# Editing a minibinder against a bacterial oxidoreductase domain

The target is a bacterial oxidoreductase C-terminal domain-containing protein.

Target sequence: MPWQWSDQYDLKLQMAGIKNECDRTVLRGAPSSQRFCIFHLKEDRLHCVEAINSPQEFASGKQFIAAGARIDVERLGNPAVPLNDAIA

Starting minibinder: GKVVRIRVPLSRITPENLRSEAERVARIASRELGATEEEYRFFVEDFQEMARILIANGIKEARFNNAID

Computed backbone of the complex, before any changes:
């Protein structure tokens, strides 16, 4: 899985995985806070994670992609739910 | 794993040259990493997305780190 990142002062950008043929996008967090993730899924499996100032969620996202984990989409998009509880 | 780090002067990037700059950076990373066609396209698209965010935040130069797991 390819990944690219850049760290500049208080801005940490991390992106991994391939968005081709994904059928769903899930936001976790608030873009206005500059602390959020965008997850790209195909058939309820994670294929790509894009993270802004969210290094722990990025690391979990990479693990979910590598494991082919099936995702509960509603839990994934809810920041009050621990990310590991989004695994179906 | 191998990381390819590329320093880019973002102050020289415009909407008109962003894609060609992304392709230049992605070719360097892809050559060093042995990237597939699909992985190269990932680097082209992600560079553009990251560069837009960095420029919008006033960053004039940035290091782009690239890897394949």
């Amino acid at each position: 899985m390819p990944w690219q990142w850049s760290d500049q002062y208080d801005l940490k950008l991390q992106m991994a995985g391939i968005k081709n043929e994904c059928d769903r996008t899930v936001l976790r967090g608030a873009p206005s806070s500059q602390r959020f993730c965008i997850f790209h899924l195909k058939e309820d499996r994670l294929h790509c994670v894009e993270a802004i100032n969210s290094p722990q969620e990025f690391a979990s996202g990479k693990q979910f992609i590598a494991a082919g984990a099936r995702i509960d989409v509603e839990r994934l998009g809810n920041p009050a739910v621990p990310l590991n509880d989004a695994i179906a | 794993g191998k990381v390819v780090r590329i320093r880019v002067p973002l102050s020289r990037i415009t909407p008109e040259n962003l894609r060609s700059e992304a392709e230049r950076v992605a070719r360097i990373a892809s050559r060093e990493l042995g990237a597939t066609e699909e992985e190269y396209r990932f680097f082209v698209e992600d560079f553009q997305e990251m560069a837009r965010i960095l420029i919008a935040n006033g960053i004039k130069e940035a290091r782009f780190n690239n890897a394949i797991d």

All structures here are computed, and every binding verdict is a prediction drawn from them, not a measurement.

## Step 1: F42→W and N65→Q

Q: In the binder's second helix, F42 lies against target P2, W3, Q4 and M15 through G17. In its second strand, N65 hydrogen-bonds to target W5. Are F42→W and N65→Q likely to strengthen binding?

A: No, they probably weaken it, so the starting design remains the parent, the best so far. W42 touches only target M1, P2 and I18, suggesting that the larger ring fits poorly. Q65 keeps the backbone pairing with W5 but loses asparagine's extra hydrogen bond. Either change could be responsible.

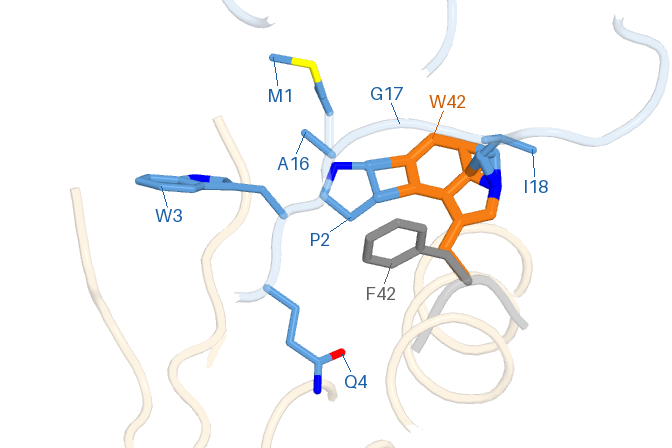
F42→W beside target P2, W3, Q4 and I18, with the old side chain gray, the new one orange and target residues blue. Dashes in these pictures mark polar contacts in a single prediction; the text goes by what most predictions agree on, which may be fewer bonds.

## Step 2: M50→I and D69→L

Q: The binder's helical M50 rests on target Q4, W5, S6, L13 and M15. Its terminal D69 hydrogen-bonds to target W3 and forms a salt bridge with K62. What happens to predicted binding with M50→I and D69→L?

A: It gets much weaker. Shorter, branched I50 misses target W5 and S6. L69 keeps a backbone bond to target M1 and touches W3, but cannot make aspartate's polar contacts. Both losses plausibly matter.

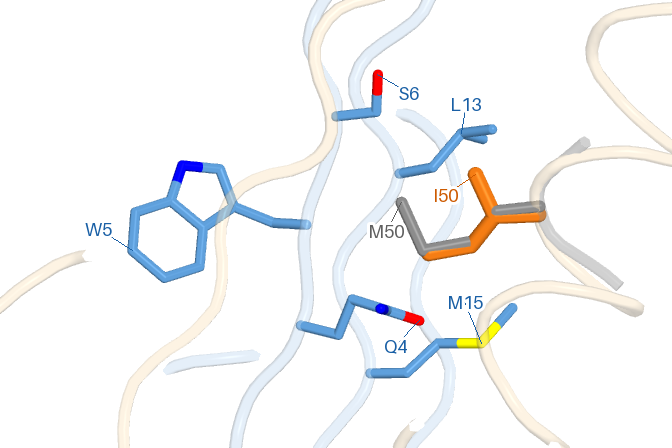
M50→I among target Q4, W5, S6, L13 and M15.

## Step 3: F47→Y and A67→V

Q: The binder's F47 makes a backbone hydrogen bond to target Q4, while strand residue A67 pairs with target W3 and touches W3 and W5. Do F47→Y and A67→V give the target a stronger predicted partner?

A: No, a weaker one. Both positions keep their contacts, so these offer no explanation.

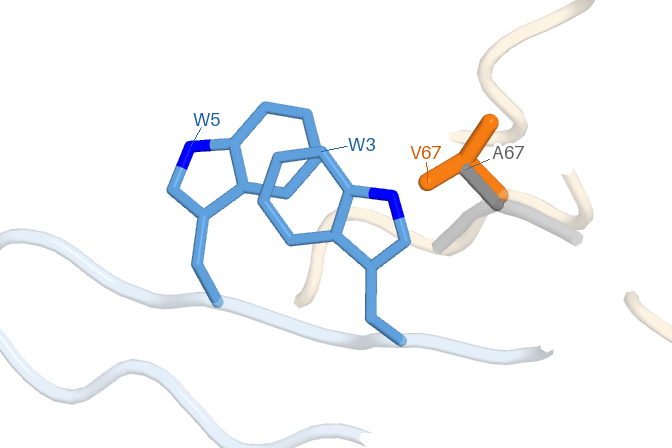
A67→V next to target W3 and W5.

## Step 4: F42→L and E61→L

Q: Binder F42 covers the target patch around P2 and A16, whereas strand residue E61 only grazes target Q8. Should F42→L and E61→L be avoided?

A: Together, yes: predicted binding drops sharply, and no reliable bound arrangement emerges. Leucine may replace the ring's broad contact poorly here, but the edits cannot be separated.

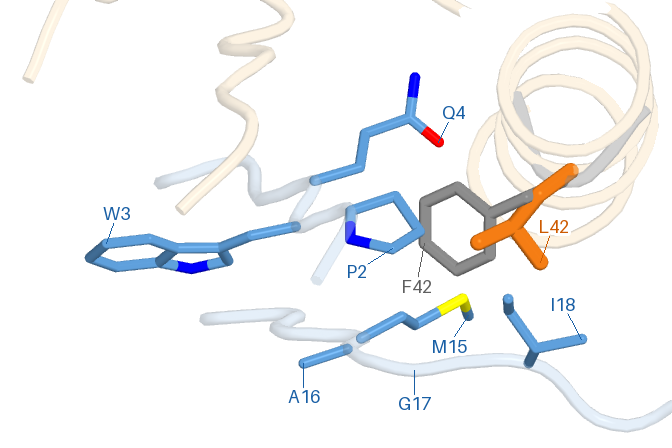
F42→L with target P2, W3, Q4 and M15 through I18.

## Step 5: D46→Q and I68→T

Q: The binder's helical D46 touches target M15 and sits near the like-charged target E50. Its I68 touches target P2. Briefly: D46→Q, I68→T and binding?

A: No real effect is predicted, and the parent stays. Q46 replaces the charge repulsion with a hydrogen bond to target E50, and T68 still touches P2. Either relieving that repulsion is worth little, or the threonine offsets it.

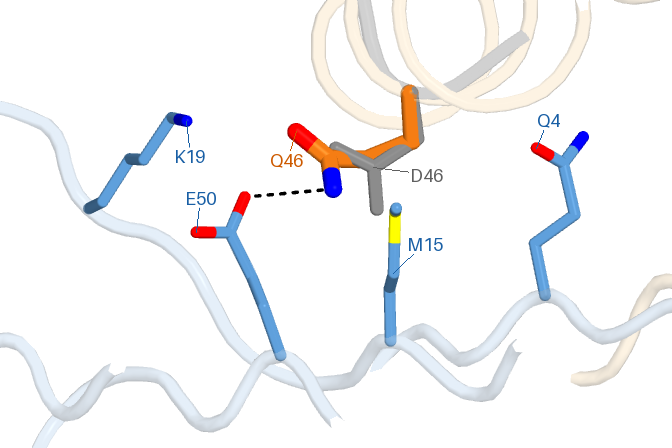
D46→Q near target Q4, M15, K19 and E50.

## Step 6: D46→Y and E49→T

Q: Binder D46 and E49 both touch target M15 and lie near the acidic target E50. E49 also forms a salt bridge with target K19. Does the variant with D46→Y and E49→T lose affinity?

A: No, it is predicted to gain affinity, and it becomes the parent. Y46 contacts target M15 and C48, T49 stays on M15, and binder E45 takes over the bridge to K19. Removing two negative charges beside target E50 while adding an aromatic surface probably helps, though neither edit is tested alone.

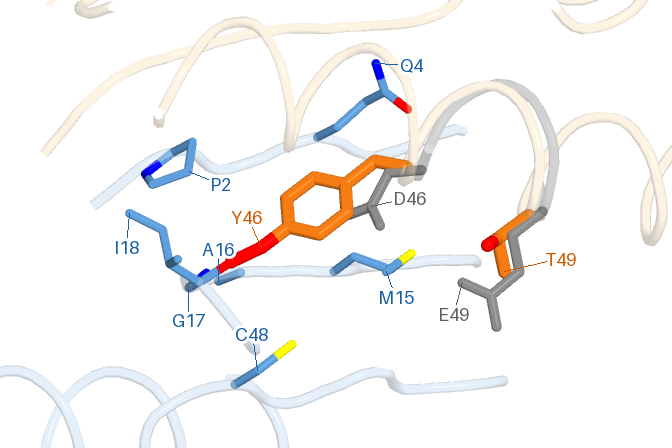
D46→Y and E49→T near target Q4, M15, A16 and C48.

## Step 7: N65→I and A67→L

Q: Binder N65 and A67 pair backbone to backbone with target W5 and W3, respectively. Are N65→I and A67→L likely to strengthen binding?

A: No, they probably weaken it greatly. The binder shifts and both pairings vanish, leaving I65 just brushing target S6 and Q8, and L67 brushing Q4. Binder Y46 finds new hydrogen bonds, but V3, E38 and E39 lose their contacts. Bulkier hydrophobic side chains may keep the strands from lining up.

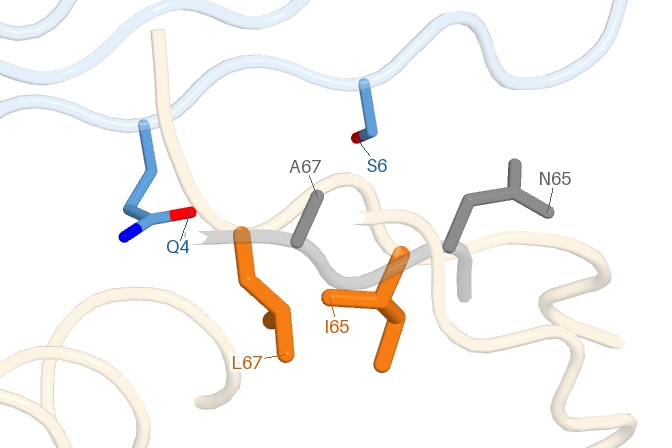
N65→I and A67→L near target Q4 and S6, with the old binder laid onto the new pose.

## Step 8: M50→F and R63→D

Q: Binder M50 spans target Q4 through S6, L13 and M15, and strand residue R63 makes a backbone hydrogen bond to target S6. What happens to predicted binding with M50→F and R63→D?

A: It gets far weaker. F50 keeps methionine's contacts and adds target Q14, and D63 keeps the bond to S6, so lost contacts are not the explanation. A rigid ring may fit less comfortably than methionine, and aspartate generally favors strands poorly.

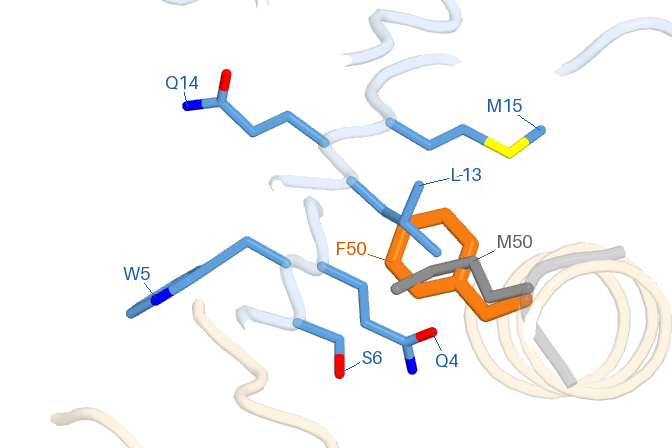
M50→F against target Q4, W5, S6 and L13 through M15.

## Step 9: M50→F and N66→Q

Q: Binder M50 packs against target Q4, and strand residue N66 hydrogen-bonds to the same glutamine. Do M50→F and N66→Q make a stronger predicted partner than the parent?

A: No, a weaker one. F50 again adds target Q14, and Q66 still bonds to Q4, while a backbone bond to Q4 passes from binder F47 to Y46. Phenylalanine is common to both setbacks, which casts suspicion on it. The larger drop in step 8 hints that D63 carries its own cost.

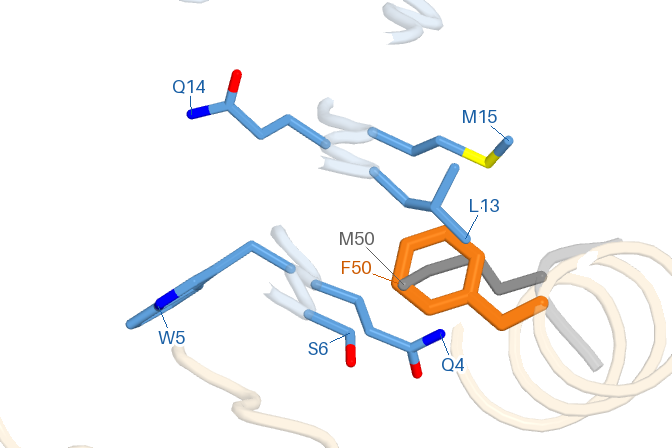
M50→F beside target Q4, W5, L13, Q14 and M15.

## Step 10: L54→S and N66→I

Q: The binder's helical L54 lies on target Q8 and L13, and its N66 hydrogen-bonds to target Q4. Should L54→S and N66→I be avoided?

A: As a pair, yes: predicted binding falls steeply, with no dependable complex to inspect. Serine offers little hydrophobic surface and isoleucine's side chain cannot hydrogen-bond, so each edit may remove something useful.

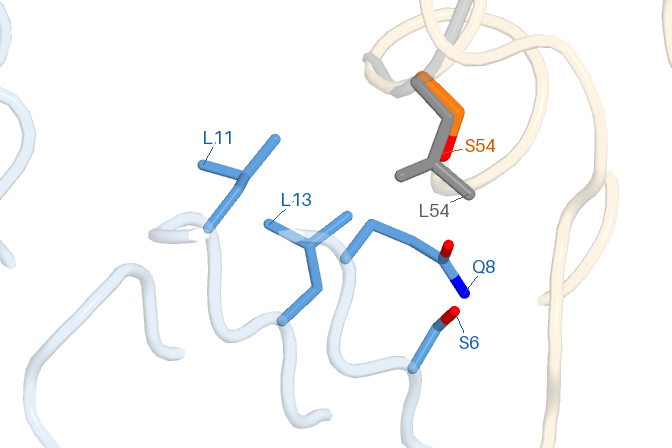
L54→S near target S6, Q8, L11 and L13, with the variant laid onto the parent's pose.

## Step 11: E39→R and F47→I

Q: In the binder's helix, E39 touches target P2 and F47 makes a backbone hydrogen bond to target Q4. Briefly: E39→R, F47→I and binding?

A: They impair predicted binding severely, and the binder's placement becomes uncertain. The charge reversal could be responsible, or the lost ring may help support the binder's own fold.

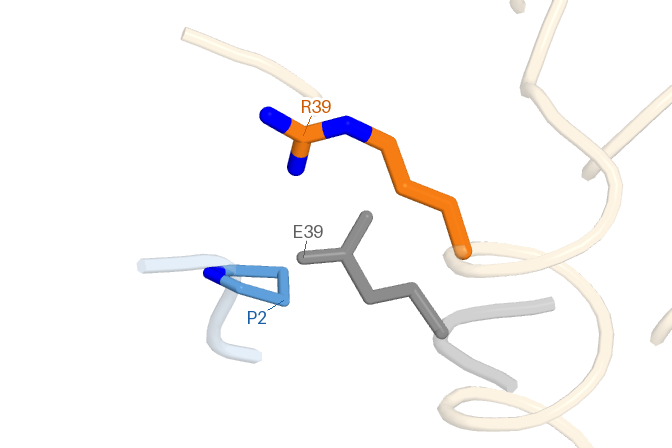
E39→R beside target P2.

## Step 12: R41→E and F42→A

Q: The binder's helical R41 scarcely reaches target N20, while F42 now rests on target P2, G17 and I18. Does the variant with R41→E and F42→A lose affinity?

A: No, it gains predicted affinity and becomes the parent. E41 makes no lasting target contact, and A42 only skims the old patch. However, binder Y46 now hydrogen-bonds to the backbone of target P2 and packs against W3, while binder M50 trades target S6 for Q14.

Alanine seems to clear room for the tyrosine one helical turn away, letting it occupy much of the surface F42 covered at the start. E41 may also contribute, perhaps through a more favorable charge near target K19.

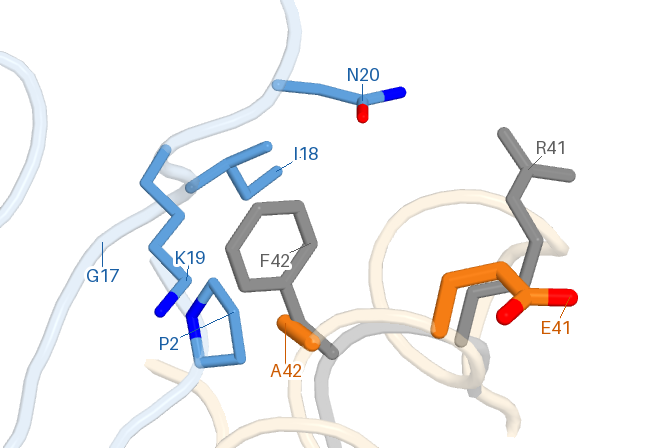
F42→A and R41→E near target P2 and G17 through N20.

## Step 13: E61→G and R63→E

Q: On the binder's strand, E61 lightly touches target Q8 and R63 makes a backbone hydrogen bond to target S6. Are E61→G and R63→E likely to strengthen binding?

A: No, they are probably neutral, and the parent stays. Both contacts persist, suggesting that neither original side chain does much at the interface.

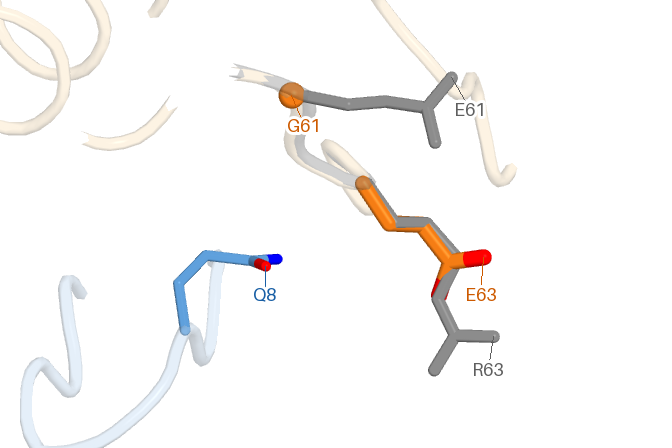
R63→E and E61→G near target Q8.

## Step 14: E39→I and A67→P

Q: Binder E39 touches target P2, and binder A67 pairs with the backbone of target W3 while contacting W3 and W5. What happens to predicted binding with E39→I and A67→P?

A: It weakens drastically, and no convincing bound structure appears. Proline lacks the backbone NH used in strand pairing, making it the natural suspect. Still, both variants that replace E39 fare this badly, so that edit may share the blame.

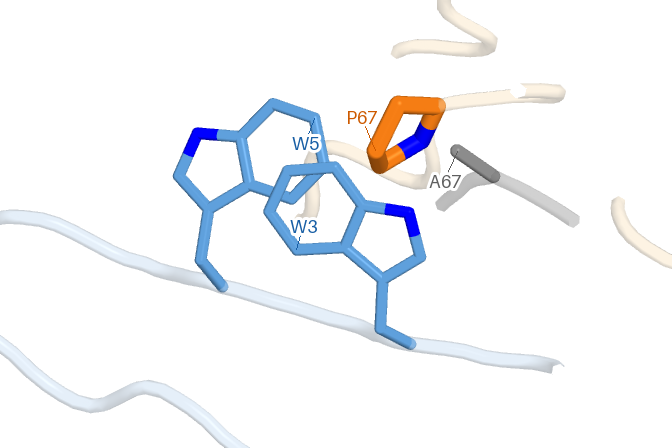
A67→P beside target W3 and W5, with the variant laid onto the parent's pose.

## Step 15: R5→K and A42→K

Q: R5, in the binder's first strand, grazes target W5, and binder A42 skims target P2, G17 and I18. Do R5→K and A42→K give the target a stronger predicted partner?

A: No, a much weaker one. Binder K5 has no consistent target contact. K42 presses against target P2 and I18, bringing a positive charge near target K19. Binder Y46 loses P2 and W3 and moves toward target A16 and C48, consistent with lysine crowding the space that alanine opens.

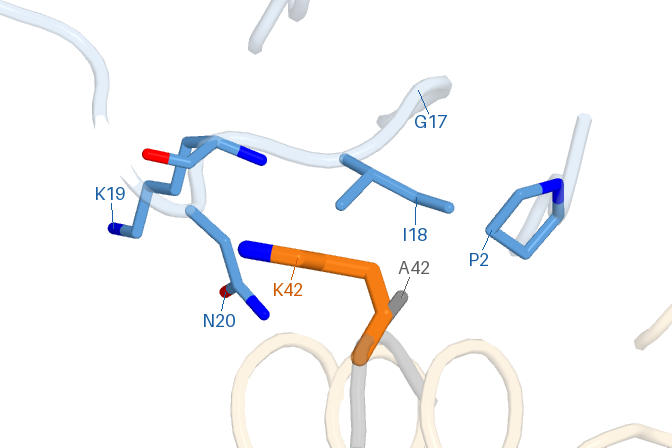
A42→K near target P2, G17, I18 and K19.

## Step 16: M50→R and D69→N

Q: Binder M50 sits on target Q4, W5 and L13 through M15, while binder D69 bonds to target W3 and K62. Should M50→R and D69→N be avoided?

A: Together, yes: predicted binding drops a long way. R50 forms a salt bridge with target E50 but keeps only L13 of the old contacts. N69 loses the K62 bridge and the W3 hydrogen bond, and binder Y46 leaves target P2 and W3. One new ion pair apparently cannot repay these losses.

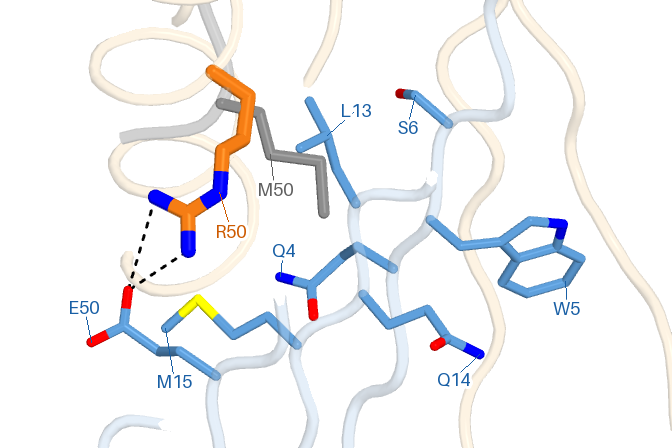
M50→R with target Q4, W5, L13, M15 and E50.

## Step 17: I53→L and R63→E

Q: The binder's helical I53 contacts target L13 and I52, and its R63 makes a backbone hydrogen bond to target S6. Briefly: I53→L, R63→E and binding?

A: Essentially no predicted effect, so the parent stays. L53 reaches the same hydrophobic pair, which seems to accept either isomer, and E63 again preserves the backbone bond.

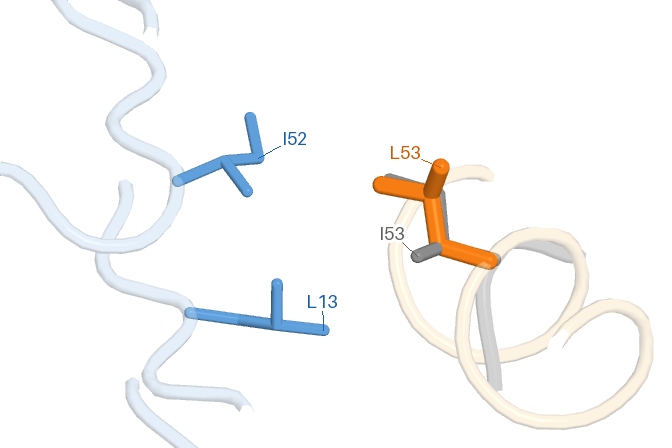
I53→L against target L13 and I52.

## Step 18: E38→V and M50→E

Q: In the binder's helix, E38 touches target I18, and M50 covers target Q4, W5 and L13 through M15. Does the variant with E38→V and M50→E lose affinity?

A: Yes, the predicted loss is large. V38 still touches I18, but the new glutamate misses target W5 and Q14. Binder A67 also loses its packing on target W3, and D69 its hydrogen bond there. A charge in this largely hydrophobic site is the likelier cause.

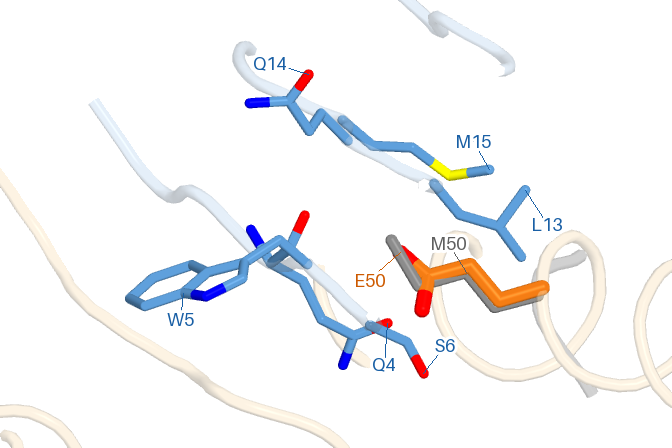
M50→E among target Q4, W5, L13, Q14 and M15.

## The best design and what the target wants

The step 12 design is the best overall. It carries R41→E, F42→A, D46→Y and E49→T, and is predicted to bind far better than the start, with a confidently modelled interface.

Final sequence: GKVVRIRVPLSRITPENLRSEAERVARIASRELGATEEEYEAFVEYFQTMARILIANGIKEARFNNAID

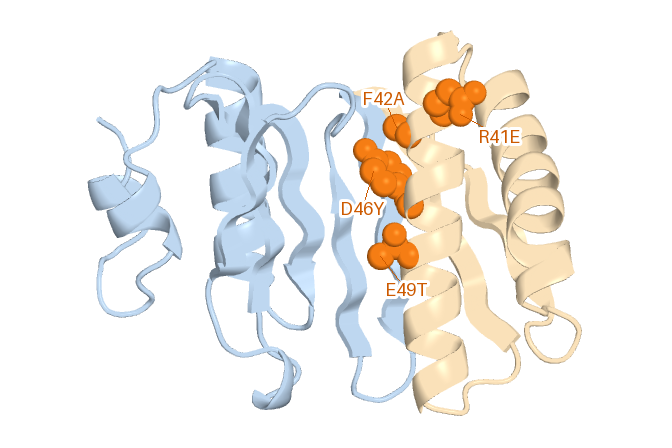
The final complex, with the target pale blue, the binder pale orange and side chains that differ from the start as orange spheres.

The predictions favor a binder that pairs one strand with the target's N-terminal strand and lays a helix alongside. Because every step changes two residues, preferences at single positions remain inferences.

On the binder's strand, they favor N65 against target W5, a small A67 beside W3 and W5, N66 bonding to Q4, and an acidic D69 reaching W3 and K62. Position 63 tolerates arginine or glutamate, though aspartate is suspect.

On the helix, they favor tyrosine at 46, packing on target P2 through Q4, M15 and A16 and bonding to the backbone of P2 and G17. It works best with a small residue at 42 and an uncharged one at 49. Position 50 favors flexible, hydrophobic methionine, as variants with isoleucine, phenylalanine, arginine or glutamate all fare worse. Isoleucine or leucine at 53 and leucine at 54 suit target L13. Binder E39 and F47 are best retained.

The predictions argue against bulk or proline at binder position 67, charge at 50, lysine crowding Y46 from position 42, and probably a cluster of acidic side chains facing target E50.